User: How does a binder grip a surface where an aromatic ring and exposed backbone lie beside a cluster of arginines? That is the problem at this site on bacterial ribosome-binding factor A.

The target is: MPSTRLERIQEQLVQEISDILRREVRDPRIGFVTITGAKVSPDLRHARIFVSVLGTPEEQEAALAGLASASRFIRAAVARRVDLRVVPELRFVRDVSVERGIRIHELLEEAKREQPPPVTEPEHESGDDPGGGRGPASGA

The starting nanobody is: EVQLVESGGGLVQAGESLRLSCAASGSISEITGMGWYRQPPGKQREGVAAIFSDGSLSYAESVKGRFAISKANAKNTVYLQMNSLRPEDTAVYYCKVLDRDSPYWGQGTQVTVSS

Modelled complex:
């Protein structure tokens, strides 16, 4: 089954933000961050960027603070790299899914969708079907 | 400027071990952390392990119990002992050093684990 437009945008954001952090961001507070996923709102105006951080809780909070302070810079860098009319506003959040060992939230959403769903697949231009692809990796 | 020299990569079979090393040199102010990332084929670079100046260690869940990070302070060198290697550990491994003023990256060393 082909990826939706939202899923493709989310995958592209993960790839591009990871590269921006490596090449263009020098804040040492960010430390050992890994971008593990992205969820973009259907109107493409907001994105949650999931991160895993190696370190103590204090180092993890410092990394999130560094990412938050760099968010406008990162958004501007994304705008130069992706073909979007408006780049979503970025919010960096800790990815806790690896700590549970399974995707409990995704399993619950799948169970809810077992009701008789529409057979029509999402169309490309109206791609509102968010992908569920979080990476399992943790760390910076 | 800080220069990083990585070594120890190679081709091994599943279940075998490798040890990576990374030596930092140059204009070092104060190293606050040293660690390793890896980039599997076709995937984003991901954090693997880190050691901090207070001696605390942190590992990605996928490598806990198999990988061990250590350092030699007198040489500004970080090591990654990789045991029980699996094909999914195949990646380019990069050293990262956090100096007080800036982060620095190594050029990478290839690790290939065949089944």
């Amino acid at each position: 089954m082909p990826s939706t437009r939202l899923e493709r945008i989310q995958e592209q954001l993960v790839q591009e933000i990871s590269d921006i952090l490596r090449r263009e961001v020098r804040d040492p507070r960010i430390g050992f961050v890994t971008i593990t996923g992205a969820k973009v709102s259907p109107d493409l105006r907001h994105a949650r960027i999931f991160v895993s951080v190696l370190g103590t809780p204090e180092e993890q909070e410092a990394a999130l603070a560094g990412l938050a302070s760099a968010s406008r810079f990162i958004r501007a860098a994304v705008a130069r790299r992706v073909d979007l009319r408006v780049v979503p506003e970025l919010r960096f959040v800790r990815d806790v899914s690896v700590e549970r060992g399974i995707r409990i939230h995704e399993l619950l959403e799948e169970a809810k969708r077992e009701q008789p769903p529409p057979v029509t697949e999402p169309e490309h231009e109206s791609g509102d079907d968010p992908g569920g692809g979080r990476g399992p990796a943790s760390g910076a | 400027e800080v220069q990083l020299v990585e070594s120890g990569g190679g081709l091994v079979q599943a279940g075998e071990s490798l040890r990576l090393s990374c030596a930092a040199s140059g204009s070092i102010s104060e190293i606050t952390g040293m660690g390793w990332y890896r980039q599997p084929p076709g995937k984003q670079r991901e954090g693997v392990a880190a050691i901090f100046s207070d001696g605390s260690l942190s590992y990605a869940e996928s490598v806990k119990g198999r990988f061990a990070i250590s350092k030699a302070n007198a040489k500004n060198t970080v090591y990654l002992q990789m045991n029980s290697l699996r094909p999914e550990d195949t990646a380019v491994y990069y050293c990262k050093v956090l100096d007080r003023d800036s982060p620095y990256w190594g050029q990478g060393t290839q690790v290939t684990v065949s089944s």

Model: It has to combine nonpolar packing with hydrogen bonding. In the starting model, binder Y37, A50, F52, K96 and L98 surround target F32. Binder Y37, S58 and K96 hydrogen-bond to the backbone of target V33, G55 and G31, respectively, while the CDR3 loop meets target R26. Numbering is sequential along each chain, not by an antibody scheme. All structures and binding effects here are computational judgments, not measurements.

User: Binder S56, in CDR2, only grazes target T56. Would S56L help or hurt the interaction?

Model: It is predicted to hurt badly. No reliable pose emerges, and the faint original contact does not explain so large a loss.

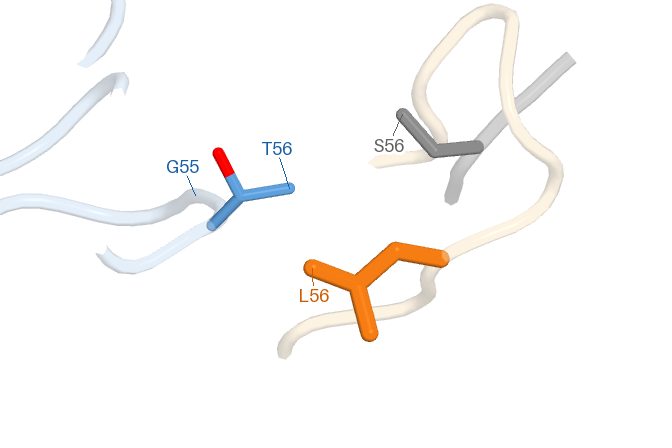
S56L near target G55 and T56, with the old side chain gray, the new one orange and target residues blue. Throughout, dashed lines are the polar contacts of just the one model drawn; the text goes by what most predictions agree on, which may be fewer bonds.

User: Binder P103, in CDR3, rests against target R26. Which binds more strongly, the P103D mutant or the incumbent, our best design so far?

Model: The incumbent, by a wide predicted margin. Aspartate might seem a natural partner for arginine, but the mutant cannot be placed confidently. Losing proline's nonpolar surface may outweigh any charge attraction.

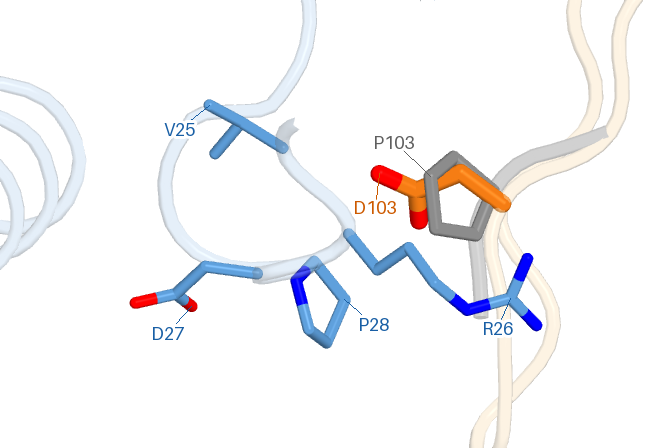
P103D laid onto the earlier pose, beside target V25, R26, D27 and P28.

User: Back at binder S56 and its light touch on target T56, what is the effect of S56T?

Model: Negative, and strongly so in the prediction. The pose becomes uncertain even though the hydroxyl remains. Threonine and leucine both add bulk, so this loop position may need a small residue.

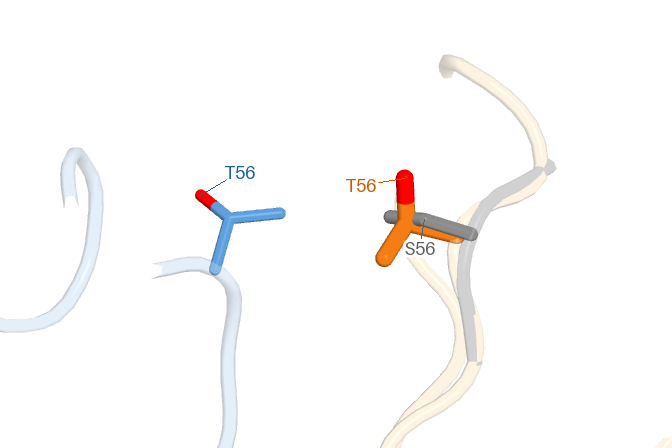
S56T laid onto the earlier pose, beside target T56.

User: Binder F52, in CDR2, lies against target F32, G55 and E59. Does F52R leave affinity intact?

Model: No, predicted affinity drops. Arginine still reaches target F32 and E59, but loses G55 as the pose shifts. No salt bridge appears, so the charge seems to offer little in return for the altered fit.

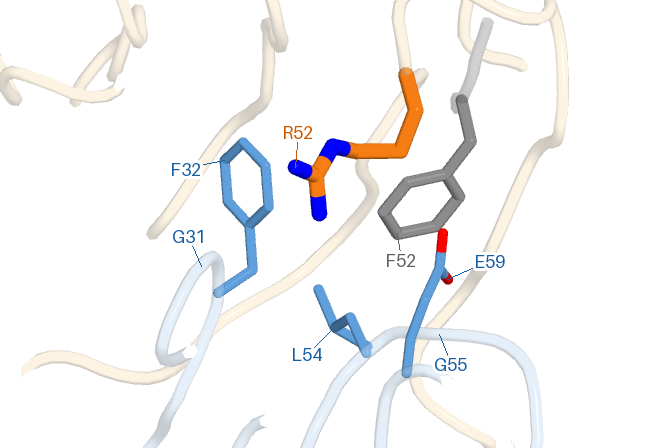
F52R with target G31, F32, L54, G55 and E59.

User: Binder Y59, in CDR2, brushes target L54. Would Y59K help or hurt?

Model: Hurt, severely, according to the model. Lysine brushes the same residue, but the binder shifts. The aromatic ring may support the binder's local structure, though the contacts do not establish that.

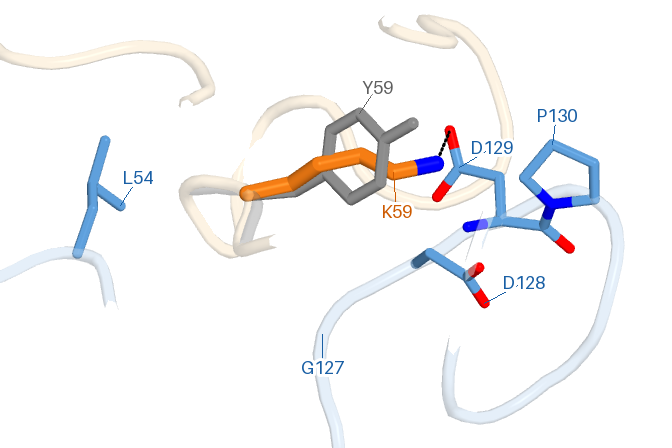
Y59K with target L54 and G127 through P130, the old binder laid onto the new pose.

User: P103W replaces the binder proline that leans on target R26. How does it rank against the incumbent?

Model: They look equivalent in predicted binding, so the incumbent stays. In a shifted pose, tryptophan spreads over target R22, R23, V25 and R26 and hydrogen-bonds to the V25 backbone. Binder S58 also gains packing against target G55. The cost of accommodating the large ring may cancel these gains.

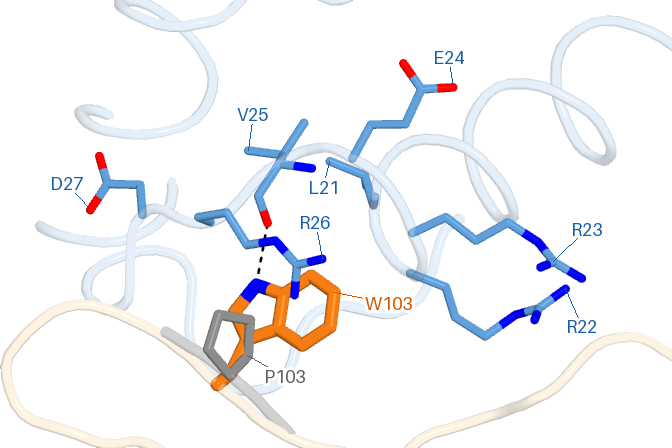
P103W with target L21 through D27, the old binder laid onto the new pose.

User: Binder S102, in CDR3, hydrogen-bonds to target R26. What does S102T do?

Model: The computed effect is negative, and large, with no dependable pose. Threonine keeps the hydroxyl, but its added methyl may disturb the geometry of that bond.

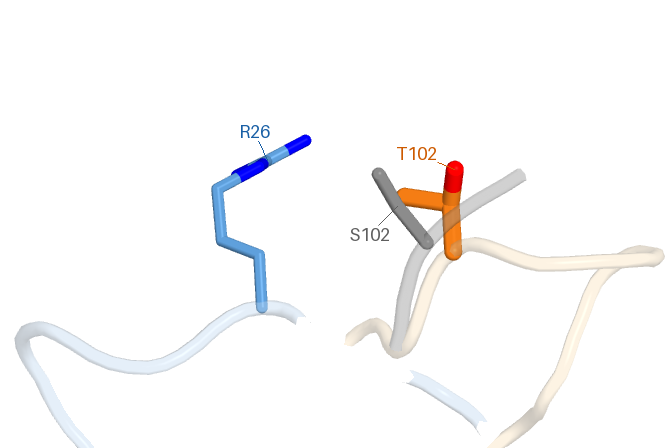
S102T laid onto the earlier pose, beside target R26.

User: Binder A50, in CDR2, nestles against target F32 and L54. Does affinity survive A50Q?

Model: No, it is predicted to fall sharply, and the model finds no convincing arrangement. A longer, polar side chain probably fits poorly in this close, nonpolar space.

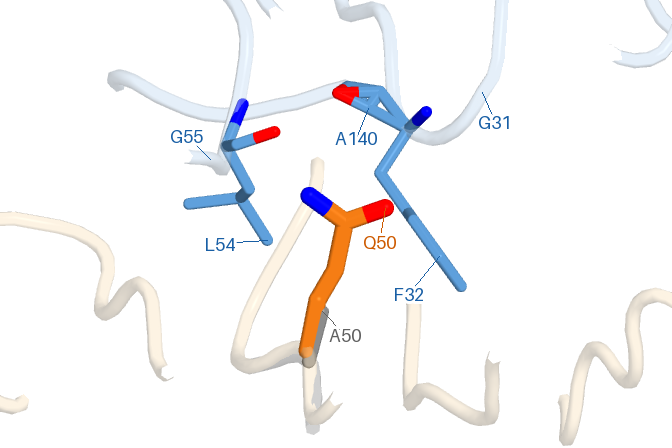
A50Q laid onto the earlier pose, near target G31, F32, L54 and G55.

User: Binder K96, in CDR3, hydrogen-bonds to the target G31 backbone and lies along F32. Would K96G help or hurt?

Model: It is expected to hurt greatly. No trustworthy pose remains. Glycine removes both the amine and the hydrocarbon stem, and may also loosen the backbone.

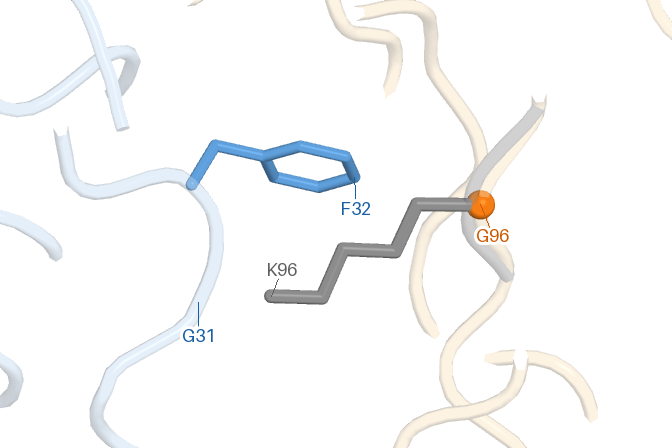
K96G laid onto the earlier pose, beside target G31 and F32.

User: K96S puts a hydroxyl at that same contact with target G31 and F32. Which is stronger, mutant or incumbent?

Model: The incumbent is predicted to bind far more strongly. The mutant's placement is again unresolved. Serine can donate a hydrogen bond, but probably lacks the reach and packing surface of lysine.

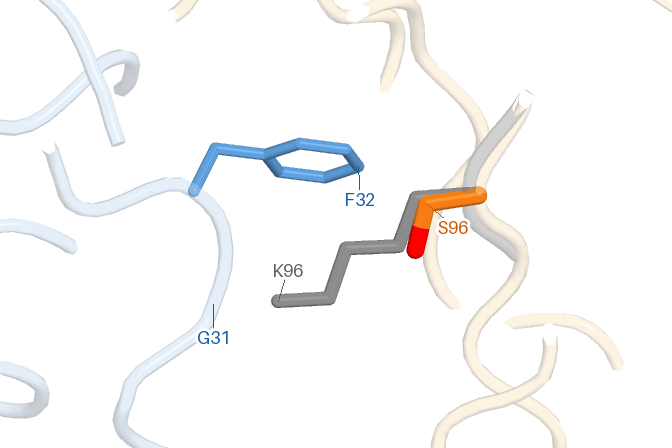
K96S laid onto the earlier pose, beside target G31 and F32.

User: Binder D99, in CDR3, makes only glancing contact with target P28. What is the effect of D99T?

Model: Positive, in the prediction, and this mutant becomes the incumbent. Threonine also just skims target P28, while the pose shifts and binder Q44 loses contact with target V14. Removing the charge may change how the loop settles, but no new contact explains the gain.

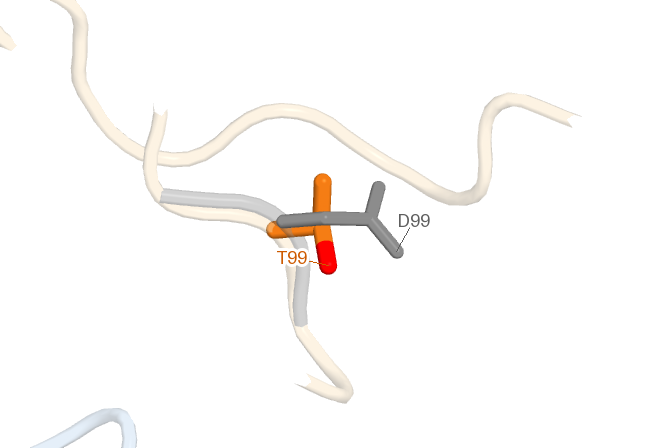
D99T with the old binder laid onto the new pose and no target residue close enough to draw.

User: Binder Y104, in CDR3, lightly touches target R26. Does adding Y104T leave affinity intact?

Model: No, modelled affinity drops. Threonine makes no consistent target contact. The tyrosine ring may help position the loop despite its marginal role in direct contact.

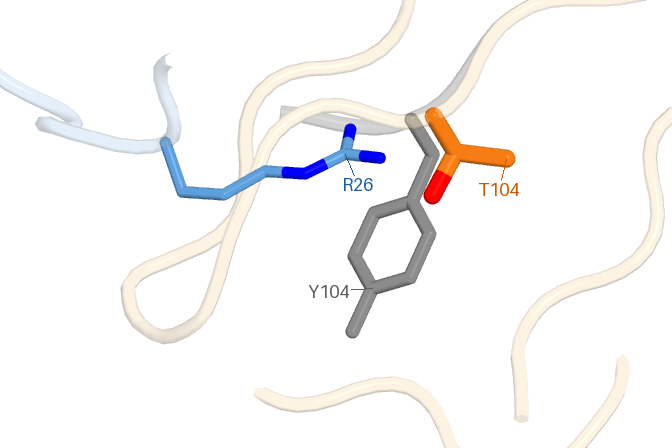
Y104T near target R26.

User: Binder P103 still sits against target R26. Would P103M help or hurt?

Model: It is predicted to help, and it joins D99T in the incumbent. Methionine lies along target R26, D27 and P28. The pose shifts, with binder S102 losing its hydrogen bond to target R26 and binder F52 losing contact with target L54. A flexible, nonpolar chain may follow this target loop well enough to outweigh those losses.

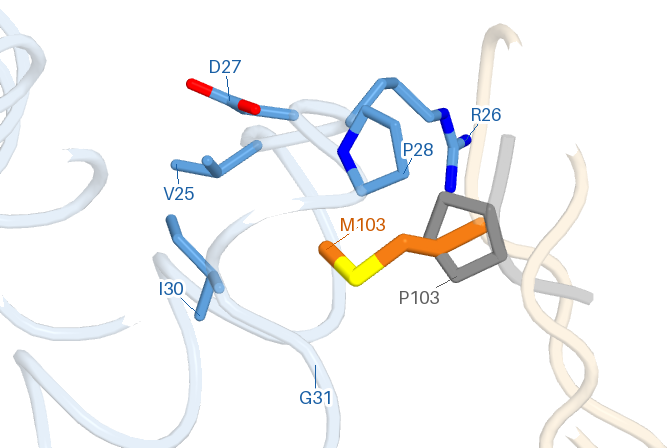
P103M with target V25, R26, D27, P28, I30 and G31.

User: Binder Y59 grazes target L54, and binder S102 now only skims target R26 and P28. How does Y59W together with S102T rank against the incumbent?

Model: Neither is predicted to be stronger, so the pair is not kept. Both contacts stay faint. S102T may be tolerable now because the hydrogen bond is already gone, although compensation by Y59W cannot be excluded.

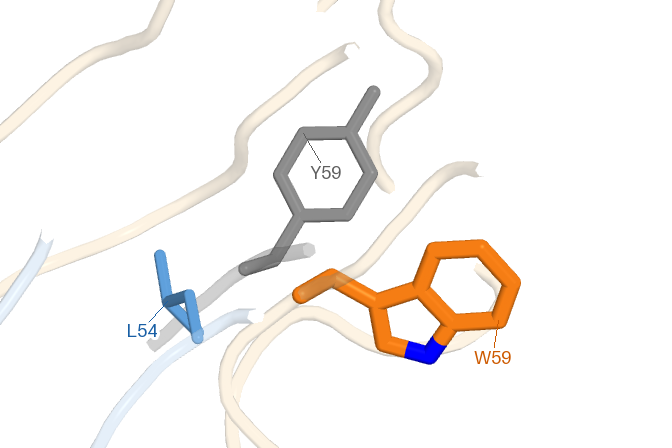
Y59W near target L54.

User: Binder F52 contacts target F32, G55 and E59, while binder D101, in CDR3, brushes target R26 and P28. What is the effect of F52N with D101R?

Model: Positive, by the computation, and both enter the incumbent. Binder N52 settles against target G55 and T56, while binder R101 remains peripheral. Binder S53 gains backbone and side-chain hydrogen bonds to target E59, and binder Q44 meets target S18. The smaller asparagine may let CDR2 make these polar contacts, but neither edit can be credited alone.

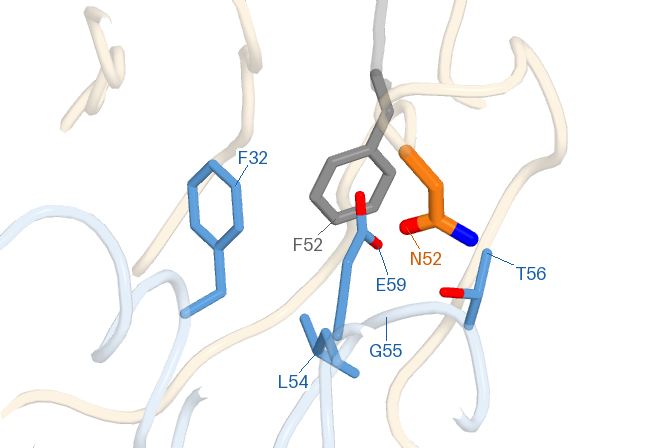
F52N with target F32, L54, G55, T56 and E59.

User: Binder G35, in CDR1, is just within reach of target F32. Does G35V preserve affinity?

Model: No, predicted affinity falls steeply, and no pose is credible. Valine's branched side chain probably crowds the space that receives target F32.

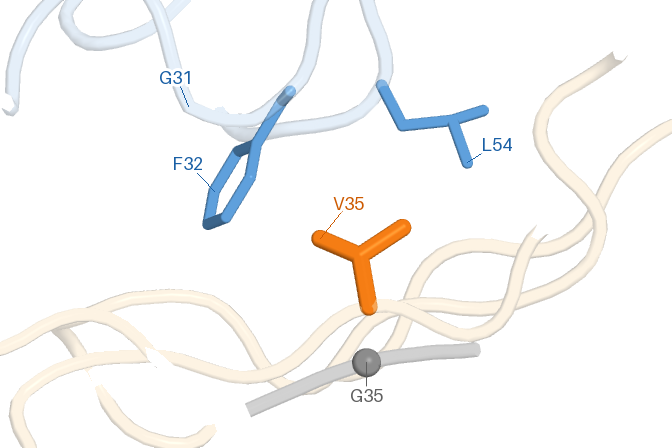
G35V near target G31, F32 and L54.

User: Binder L98, in CDR3, presses against target G31 and F32. Would L98F help or hurt?

Model: The prediction is that it hurts a great deal. Phenylalanine keeps both contacts, but binder M103 loses its packing against target P28. The larger, rigid ring may disturb the neighboring fit.

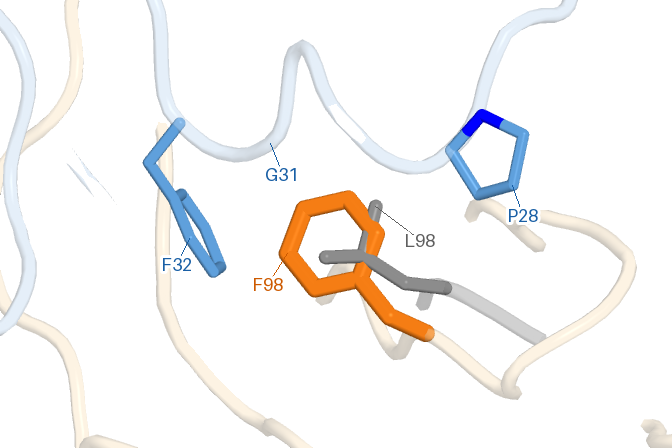
L98F with target P28, G31 and F32.

User: G35A adds only a methyl where binder G35 grazes target F32. Which binds more strongly, mutant or incumbent?

Model: The incumbent, though the predicted loss is smaller than with valine. Alanine packs against target F32, but binder Y37 loses its packing with target V33. Even a methyl seems to interfere here.

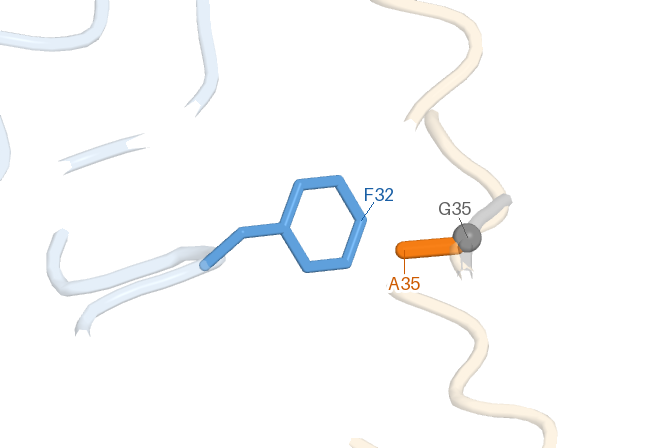
G35A beside target F32, the old binder laid onto the new pose.

User: Which design is best overall?

Model: The one carrying F52N, D99T, D101R and P103M. It has a confidently modelled interface and is predicted to bind far better than the start.

Its sequence is: EVQLVESGGGLVQAGESLRLSCAASGSISEITGMGWYRQPPGKQREGVAAINSDGSLSYAESVKGRFAISKANAKNTVYLQMNSLRPEDTAVYYCKVLTRRSMYWGQGTQVTVSS

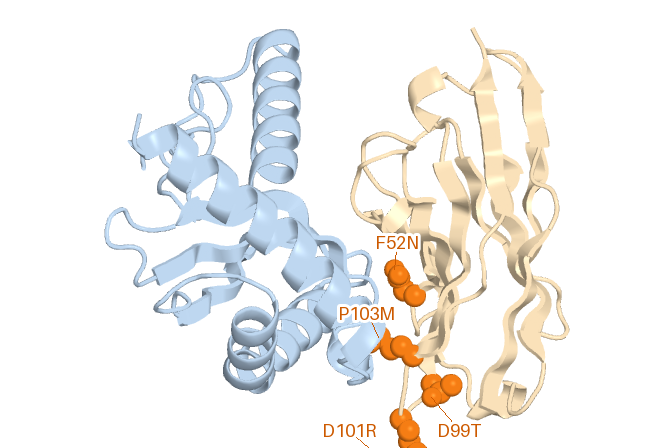
The whole final complex, with the target pale blue, the binder pale orange and side chains that differ from the start as orange spheres.

User: What does this target want from a binder?

Model: The predictions favor a close fit around target F32. On the binder, that means glycine at 35, alanine at 50, leucine at 98 and a long lysine at 96 reaching the target G31 backbone. Binder Y37, G47 and S58 add hydrogen bonds, and binder R45 and W105 lie against target R22, though no edit tests these.

Along target R26 and P28, the predictions favor flexible, nonpolar methionine at binder 103, with threonine preferred over aspartate at 99. They also favor binder N52 and R101 as a pair, with binder S53 bonding to target E59.

They argue against adding bulk at binder 35, 50, 56 or 98, shortening K96, or trading the rings at 59 and 104 for lysine and threonine. They also caution against choosing a charge merely because its opposite is nearby, as binder D103 and R52 both lower predicted binding.